Q: What is the starting design, and how does it sit on its target?

The target, YjcQ protein from Mammaliicoccus (possibly one domain of it): MNKQKLRYAMLKEINKGKIRITAEDFDIEQDDFTEQAFFLKREGYITGYSKGDNLIWFDKGITWITESGEKYLRDNSALGKSYNLAKEIRDWIK

The starting nanobody: QVQLVESVGGLVQPGDSLRLSCAASGPNVNKYYMAWFRQVPGKEREFVSHINRYGIAFYADSVEGRFTISRDSAKRTVYLQMNTLAPEDTAAYYCAARLRGGLGWPLEEKYESWGQGTLVTVSS

Predicted starting complex, target first:
């Protein structure tokens, strides 16, 4: 699993305004999802996340992309081009 | 691949509640992502509800607030609690399962295992 691609995909899906985003969407283990969610919050790319019973996920209205997060997406436009062409996110992040 | 068996549906009145269950059997049952779909005769099968293996639930707009999906891993059973039923909820309800995650949890083509379906009729 490529951590840089996973971060990009997670931010991109948040920026699309999806109602709820979980580890399922990327076909990854919860620990891997949680590690990257902590990274996105620590770097200031998102406002926060939803949490309960050792689970982390993103809900529309709670998790917002920040200006720094939007800048990260723009600064990594090469990833964006390949991401937009991918048929399956789970295959793109590997 | 898992085998899925829905409970018997029923005939109910508008405003009534009904609970469906889906018993799952086979290898690695608790690793599967589970969903309910429904089909009105002559129409395409439509998404109703999804519960991922972590217990996080999702709903179609038309049932949000009225239906609740839940999962009992010990009993290997998924439930659909249907409250405030209306005639437009009349359909055959299908339990579905998929092993791999990814985008597309509301899309029927992403699910490889299906129950036989059970008829729910809400009289008008």

A: All structures and outcomes here are computed, not measured. Numbering is sequential along each chain, without an antibody scheme. The binder's Y33, H50, N52 and R98 surround target E24. CDR2 also reaches target R20 and L55, while CDR3 lies along target D25, D27, I89 and R90.

Q: What does Y54M/F58Y do? Binder Y54 packs against target A23, Q30 and L55 and hydrogen-bonds to the I28 backbone; binder F58 rests on target R20.

A: It ranks far worse, with no reliable pose. Methionine lacks tyrosine's ring and hydroxyl, a plausible cost, though F58Y may contribute.

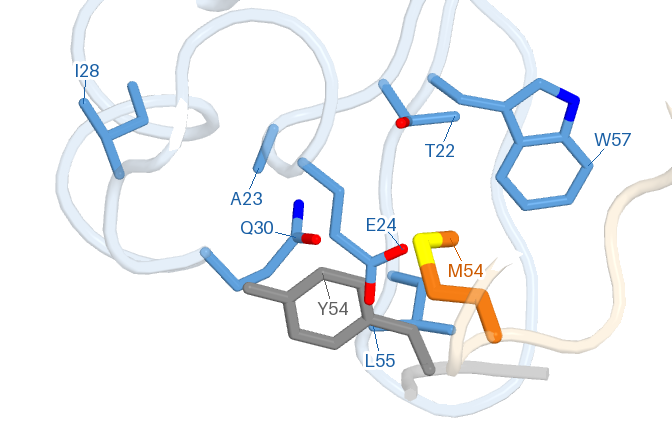
Y54M near target A23, I28, Q30 and L55, with the old side chain gray, the new one orange and target residues blue. Here and below, any dashes link polar atoms that lie close in one sampled model; the description keeps to bonds found in a majority of the models.

Q: And Y54F/G102H/L103F? Besides Y54's contacts, binder G102 and L103 make backbone hydrogen bonds to target E24 and D25, and L103 touches target D25 and I89.

A: Predicted affinity falls sharply, and the placement is uncertain. Losing the hydroxyl or crowding the glycine's position could each explain it.

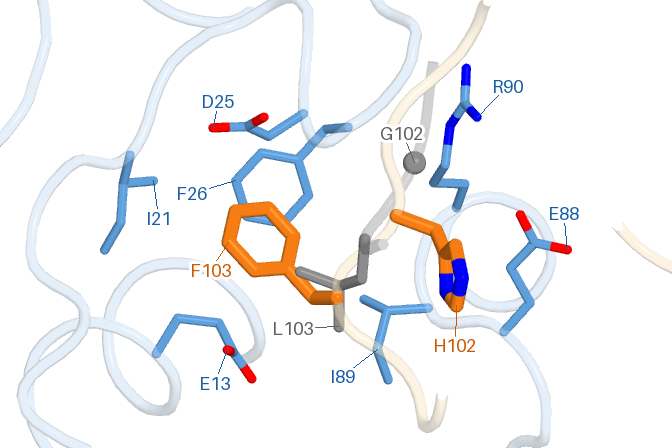
L103F and G102H near target E13, D25, F26 and I89.

Q: In Y33F/N52T/L103Y, binder Y33 and N52 start against target E24, N52 hydrogen-bonds to target T22, and L103 meets target D25 and I89. How does it fare?

A: It underperforms badly in silico, without a dependable pose. The shorter threonine may not reach target T22, but no edit is isolated.

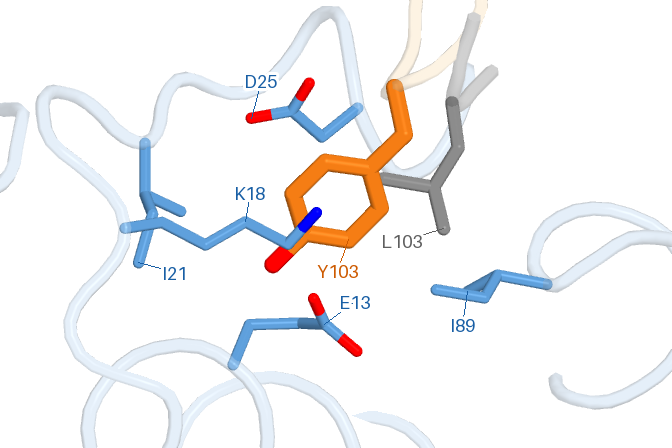
L103Y, laid onto the earlier pose, near target K18, D25 and I89.

Q: What about Y33R/G101H? Y33 touches target E24, and G101's backbone hydrogen-bonds to target D27 and R90.

A: This is expected to hurt greatly, and no clear binding mode emerges. Arginine complements glutamate in charge, but may not fit, and histidine may distort the loop.

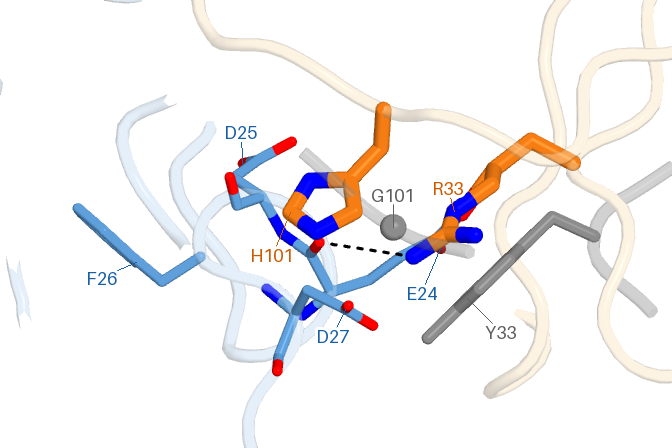
G101H and Y33R near target E24, D25 and D27.

Q: Next is R100K/G102K. Binder R100 forms a salt bridge with target D27, close to the positive R90 and K94; G102 bonds to target E24's backbone.

A: The mutant ranks much worse and cannot be placed reliably. R100K keeps the charge, so arginine's shape or glycine's flexibility may be what is missing.

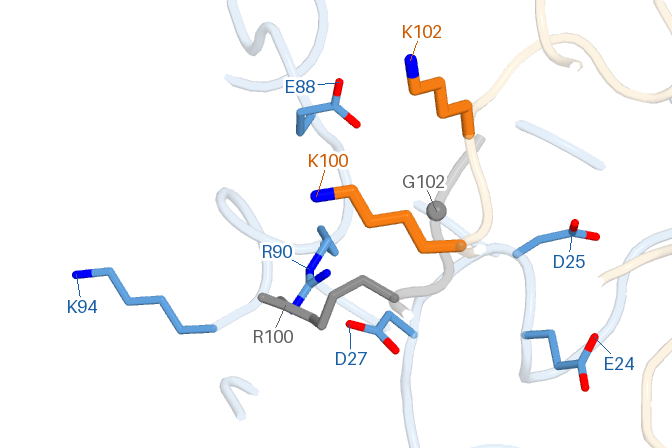
R100K and G102K near target E24, D27, R90 and K94.

Q: How about Y33R/G101A/K110G? Y33 meets target E24, G101 bonds to target D27 and R90, and K110 pairs with target E88.

A: Modelled affinity drops steeply, leaving the pose unresolved. Both mutants carrying Y33R also replace G101, so the two effects cannot be separated.

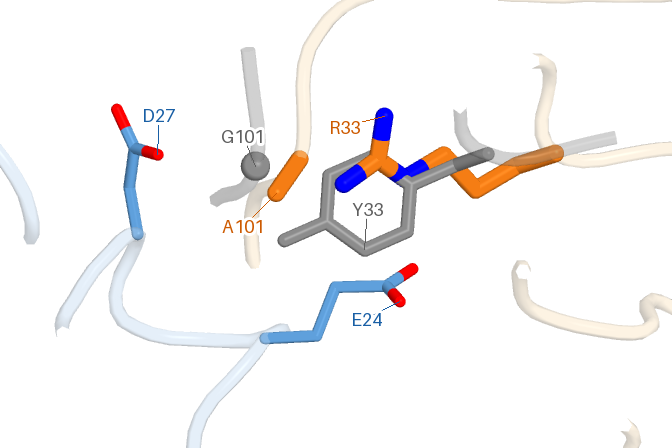
G101A and Y33R near target E24 and D27.

Q: Y33I/G102K changes two binder neighbors of target E24, one packing against it and one bonded to its backbone. What follows?

A: It underperforms heavily in silico, with no trustworthy pose. Glycine allows backbone angles that lysine disfavors, which may matter here, as may the lost ring.

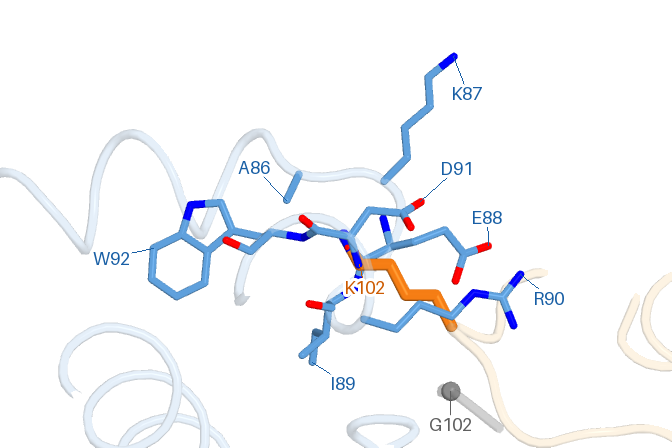
G102K, laid onto the earlier pose, near target E88, I89 and R90.

Q: And Y33L/H50R? Both original residues touch target E24, and H50 hydrogen-bonds to it.

A: The pair is expected to hurt severely, and the docking is uncertain. A long arginine may overfill the space around that glutamate despite its favorable charge.

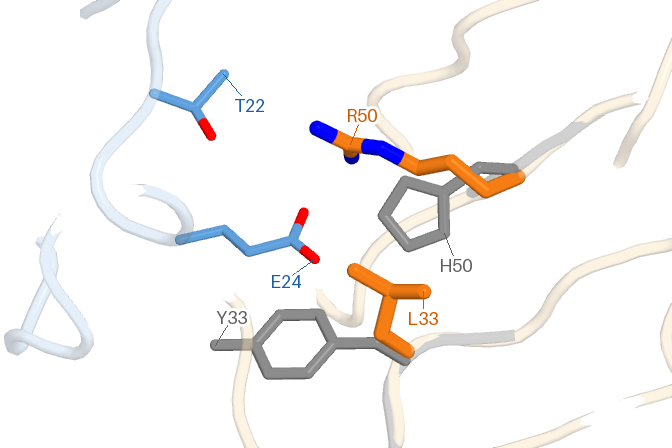
H50R and Y33L, laid onto the earlier pose, near target T22 and E24.

Q: What of N52F/Y54P/F58W? These CDR2 positions contact target T22 and E24, the patch around A23, and R20, respectively.

A: It ranks far below the running best and finds no convincing pose. Two hydrogen-bonding side chains disappear, and proline may reshape the loop.

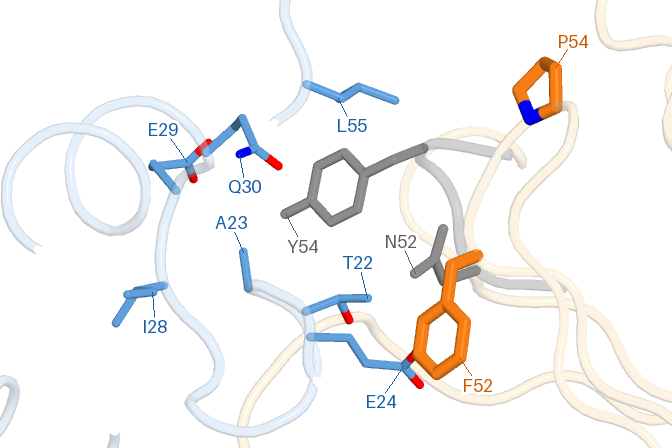
Y54P and N52F, laid onto the earlier pose, near target T22, E24 and Q30.

Q: Then comes Y33H/A57W/K110G. Y33 touches target E24, A57's backbone bonds to target R20, and K110 pairs with target E88.

A: It outperforms the start in silico and becomes the running best. Binder H33 still meets target E24, and binder W57 keeps the backbone bond. G110 makes no lasting contact, so that salt bridge seems dispensable. Binder N52 gains a hydrogen bond to target E24, while Y54 leaves target L55. A better fit around the glutamate may help, but no single edit can be credited.

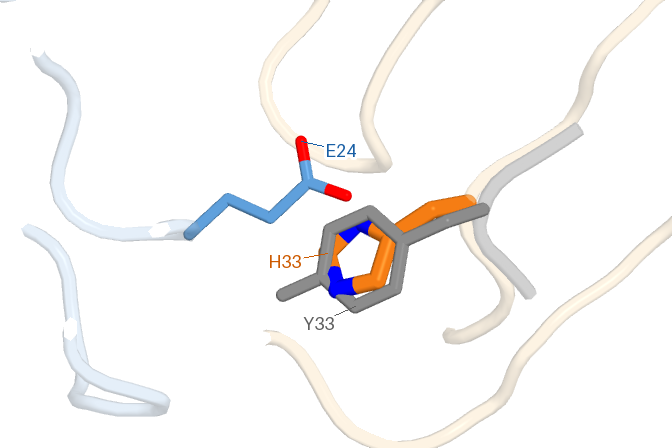
Y33H beside target E24.

Q: On that background, what does W57Q/L103F do? Binder W57's backbone bonds to target R20, and L103 now touches target E13, D25 and I89.

A: Predicted affinity rises, and both edits join the running best. Binder Q57 retains the backbone bond. F103 keeps leucine's contacts and adds target K18 and F26, and binder Y54 regains target L55. The larger ring probably fills this patch better, though W57Q may contribute. The earlier setback with L103F may therefore reflect its companion edits.

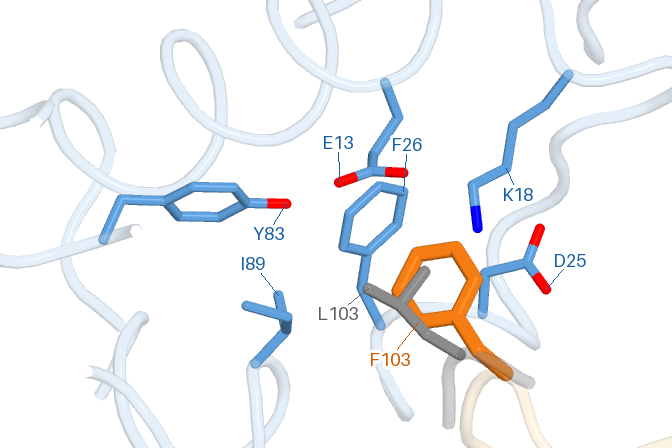
L103F among target E13, K18, D25, F26 and I89.

Q: What about N52Y/F103H? N52 hydrogen-bonds to target T22 and E24, and F103 covers the patch just described.

A: It ranks much worse, with no credible pose. Tyrosine may be too large for asparagine's place, and histidine too polar beside target F26 and I89.

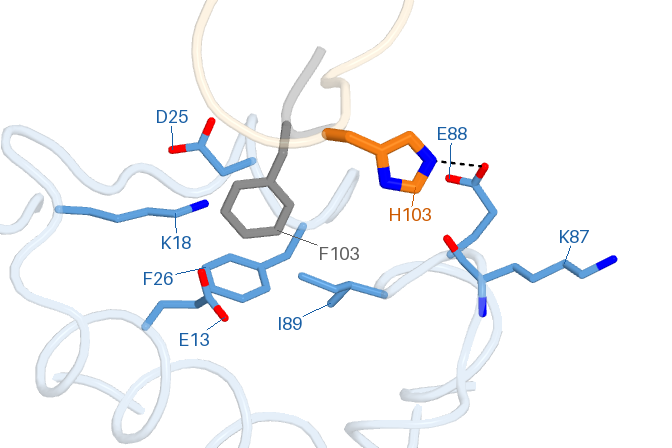
F103H near target K18, D25, F26 and I89.

Q: And Y54N/G101L? Y54 touches target A23, E24, Q30 and L55 and bonds to I28; G101 bonds to target D27 and R90.

A: Computed affinity falls a long way, and the pose is unclear. Asparagine lacks tyrosine's reach, and leucine may crowd the CDR3 backbone.

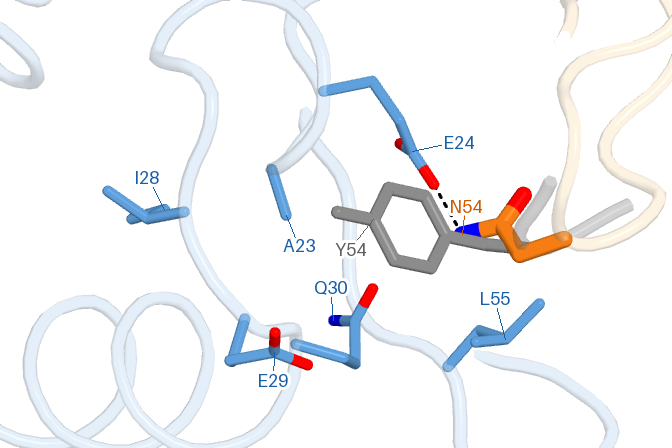
Y54N near target A23, I28, Q30 and L55.

Q: In R53Y/Y54P/R98W, the binder arginines start paired with target E29 and E24, and Y54 lies against target A23 and Q30. What happens?

A: The mutant underperforms drastically in silico and has no settled placement. Removing two positive charges facing an acidic surface is probably costly, as is losing Y54.

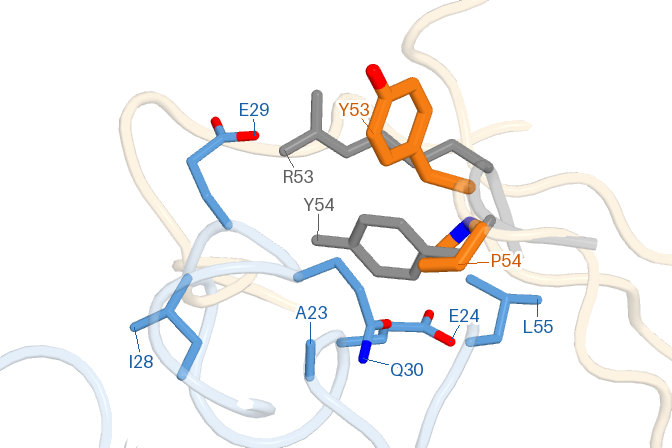
Y54P and R53Y, laid onto the earlier pose, near target E24, E29 and Q30.

Q: How does R100G/F103L fare? R100 now bridges target D27 and D91, and F103 spans target E13, K18, D25, F26 and I89.

A: It ranks far worse. Binder G100 only grazes target D27 and R90, and L103 only brushes target D25. Binder Y54 loses target L55, and W105 loses a hydrogen bond to target D25. Leucine served in earlier designs, which suggests that the missing arginine accounts for much of the drop.

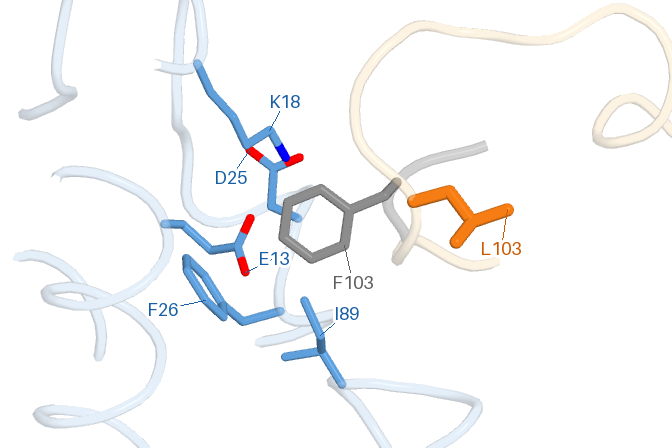
F103L near target E13, K18, D25, F26 and I89.

Q: What about I56F/F58L/R98N? Binder I56 packs against target R20, T22, L55 and W57, F58 against target R20, and R98 pairs with target E24.

A: These edits are expected to hurt substantially, and no firm pose results. The lost salt bridge and altered packing around target R20 are both candidates.

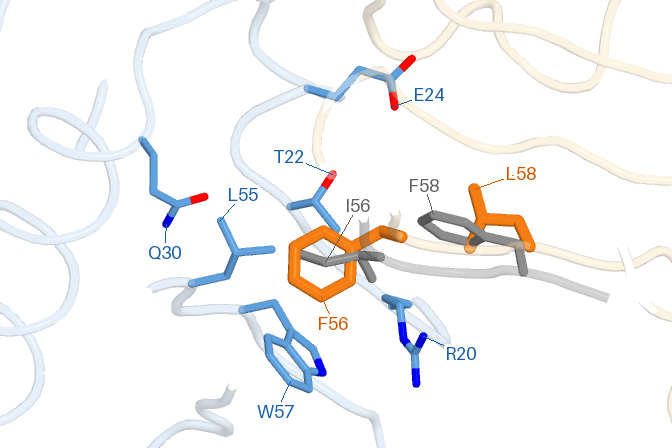
I56F and F58L near target R20, T22, L55 and W57.

Q: And N52E/Y54F? N52 hydrogen-bonds to target T22 and E24, and Y54 to target I28's backbone.

A: Predicted affinity plunges, and the binder's position is in doubt. The new glutamate would likely repel target E24, while phenylalanine cannot make tyrosine's hydrogen bond.

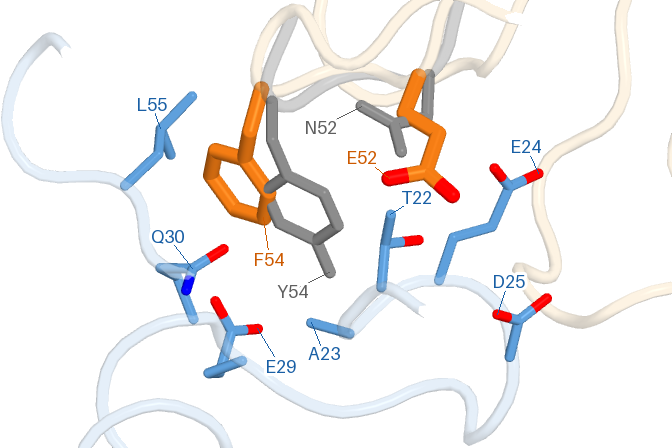
Y54F and N52E, laid onto the earlier pose, near target T22, E24 and Q30.

Q: What does Y54D/R100G do? Y54 occupies the patch by target A23 and L55, and R100 bridges target D27 and D91.

A: It ranks far worse, without a reliable pose. Both edits shrink a side chain and make the binder more negative, probably a poor match for this acidic site.

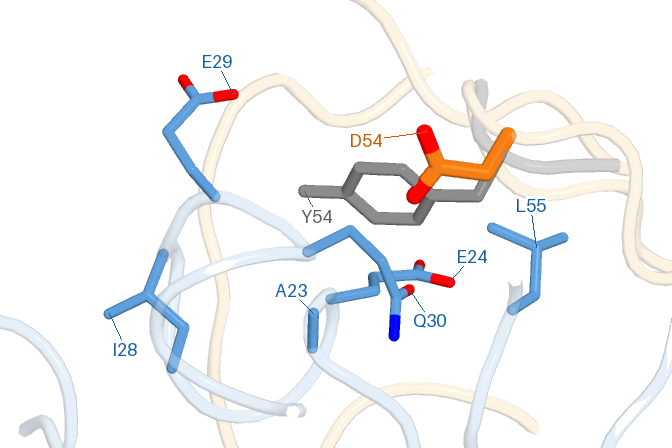
Y54D near target A23, E24, E29 and Q30.

Q: Which design is best overall?

A: The one carrying Y33H/A57Q/L103F/K110G. It ranks far better than the start, and its interface is predicted with confidence.

Its sequence: QVQLVESVGGLVQPGDSLRLSCAASGPNVNKYHMAWFRQVPGKEREFVSHINRYGIQFYADSVEGRFTISRDSAKRTVYLQMNTLAPEDTAAYYCAARLRGGFGWPLEEGYESWGQGTLVTVSS

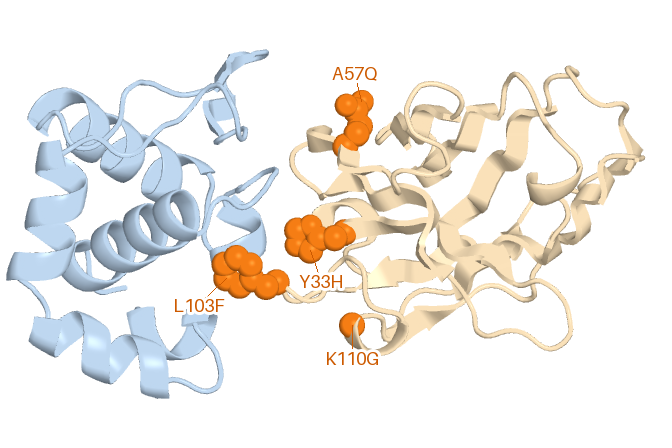
The whole final complex, with the target pale blue, the binder pale orange and side chains that differ from the start as orange spheres.

Q: What does this target want from a binder?

A: The predictions favor compact polar residues around target E24, namely binder H33, H50 and N52, supported by R98. They also favor binder arginines at 53, facing target E29, and at 100, facing target D27 and D91.

For packing, they favor binder Y54 with its ring and hydroxyl, I56 and F58 against target R20, and F103 by target F26 and I89. Binder glycines 101 and 102 keep the backbone close to the target. Position 57 bonds through its backbone and accepts varied side chains, and K110 appears expendable.

The changes to avoid are replacing Y54 or either glycine, adding bulk or negative charge at binder position 52, and removing the interface arginines. Every mutant combines edits, so these preferences for individual positions remain inferences.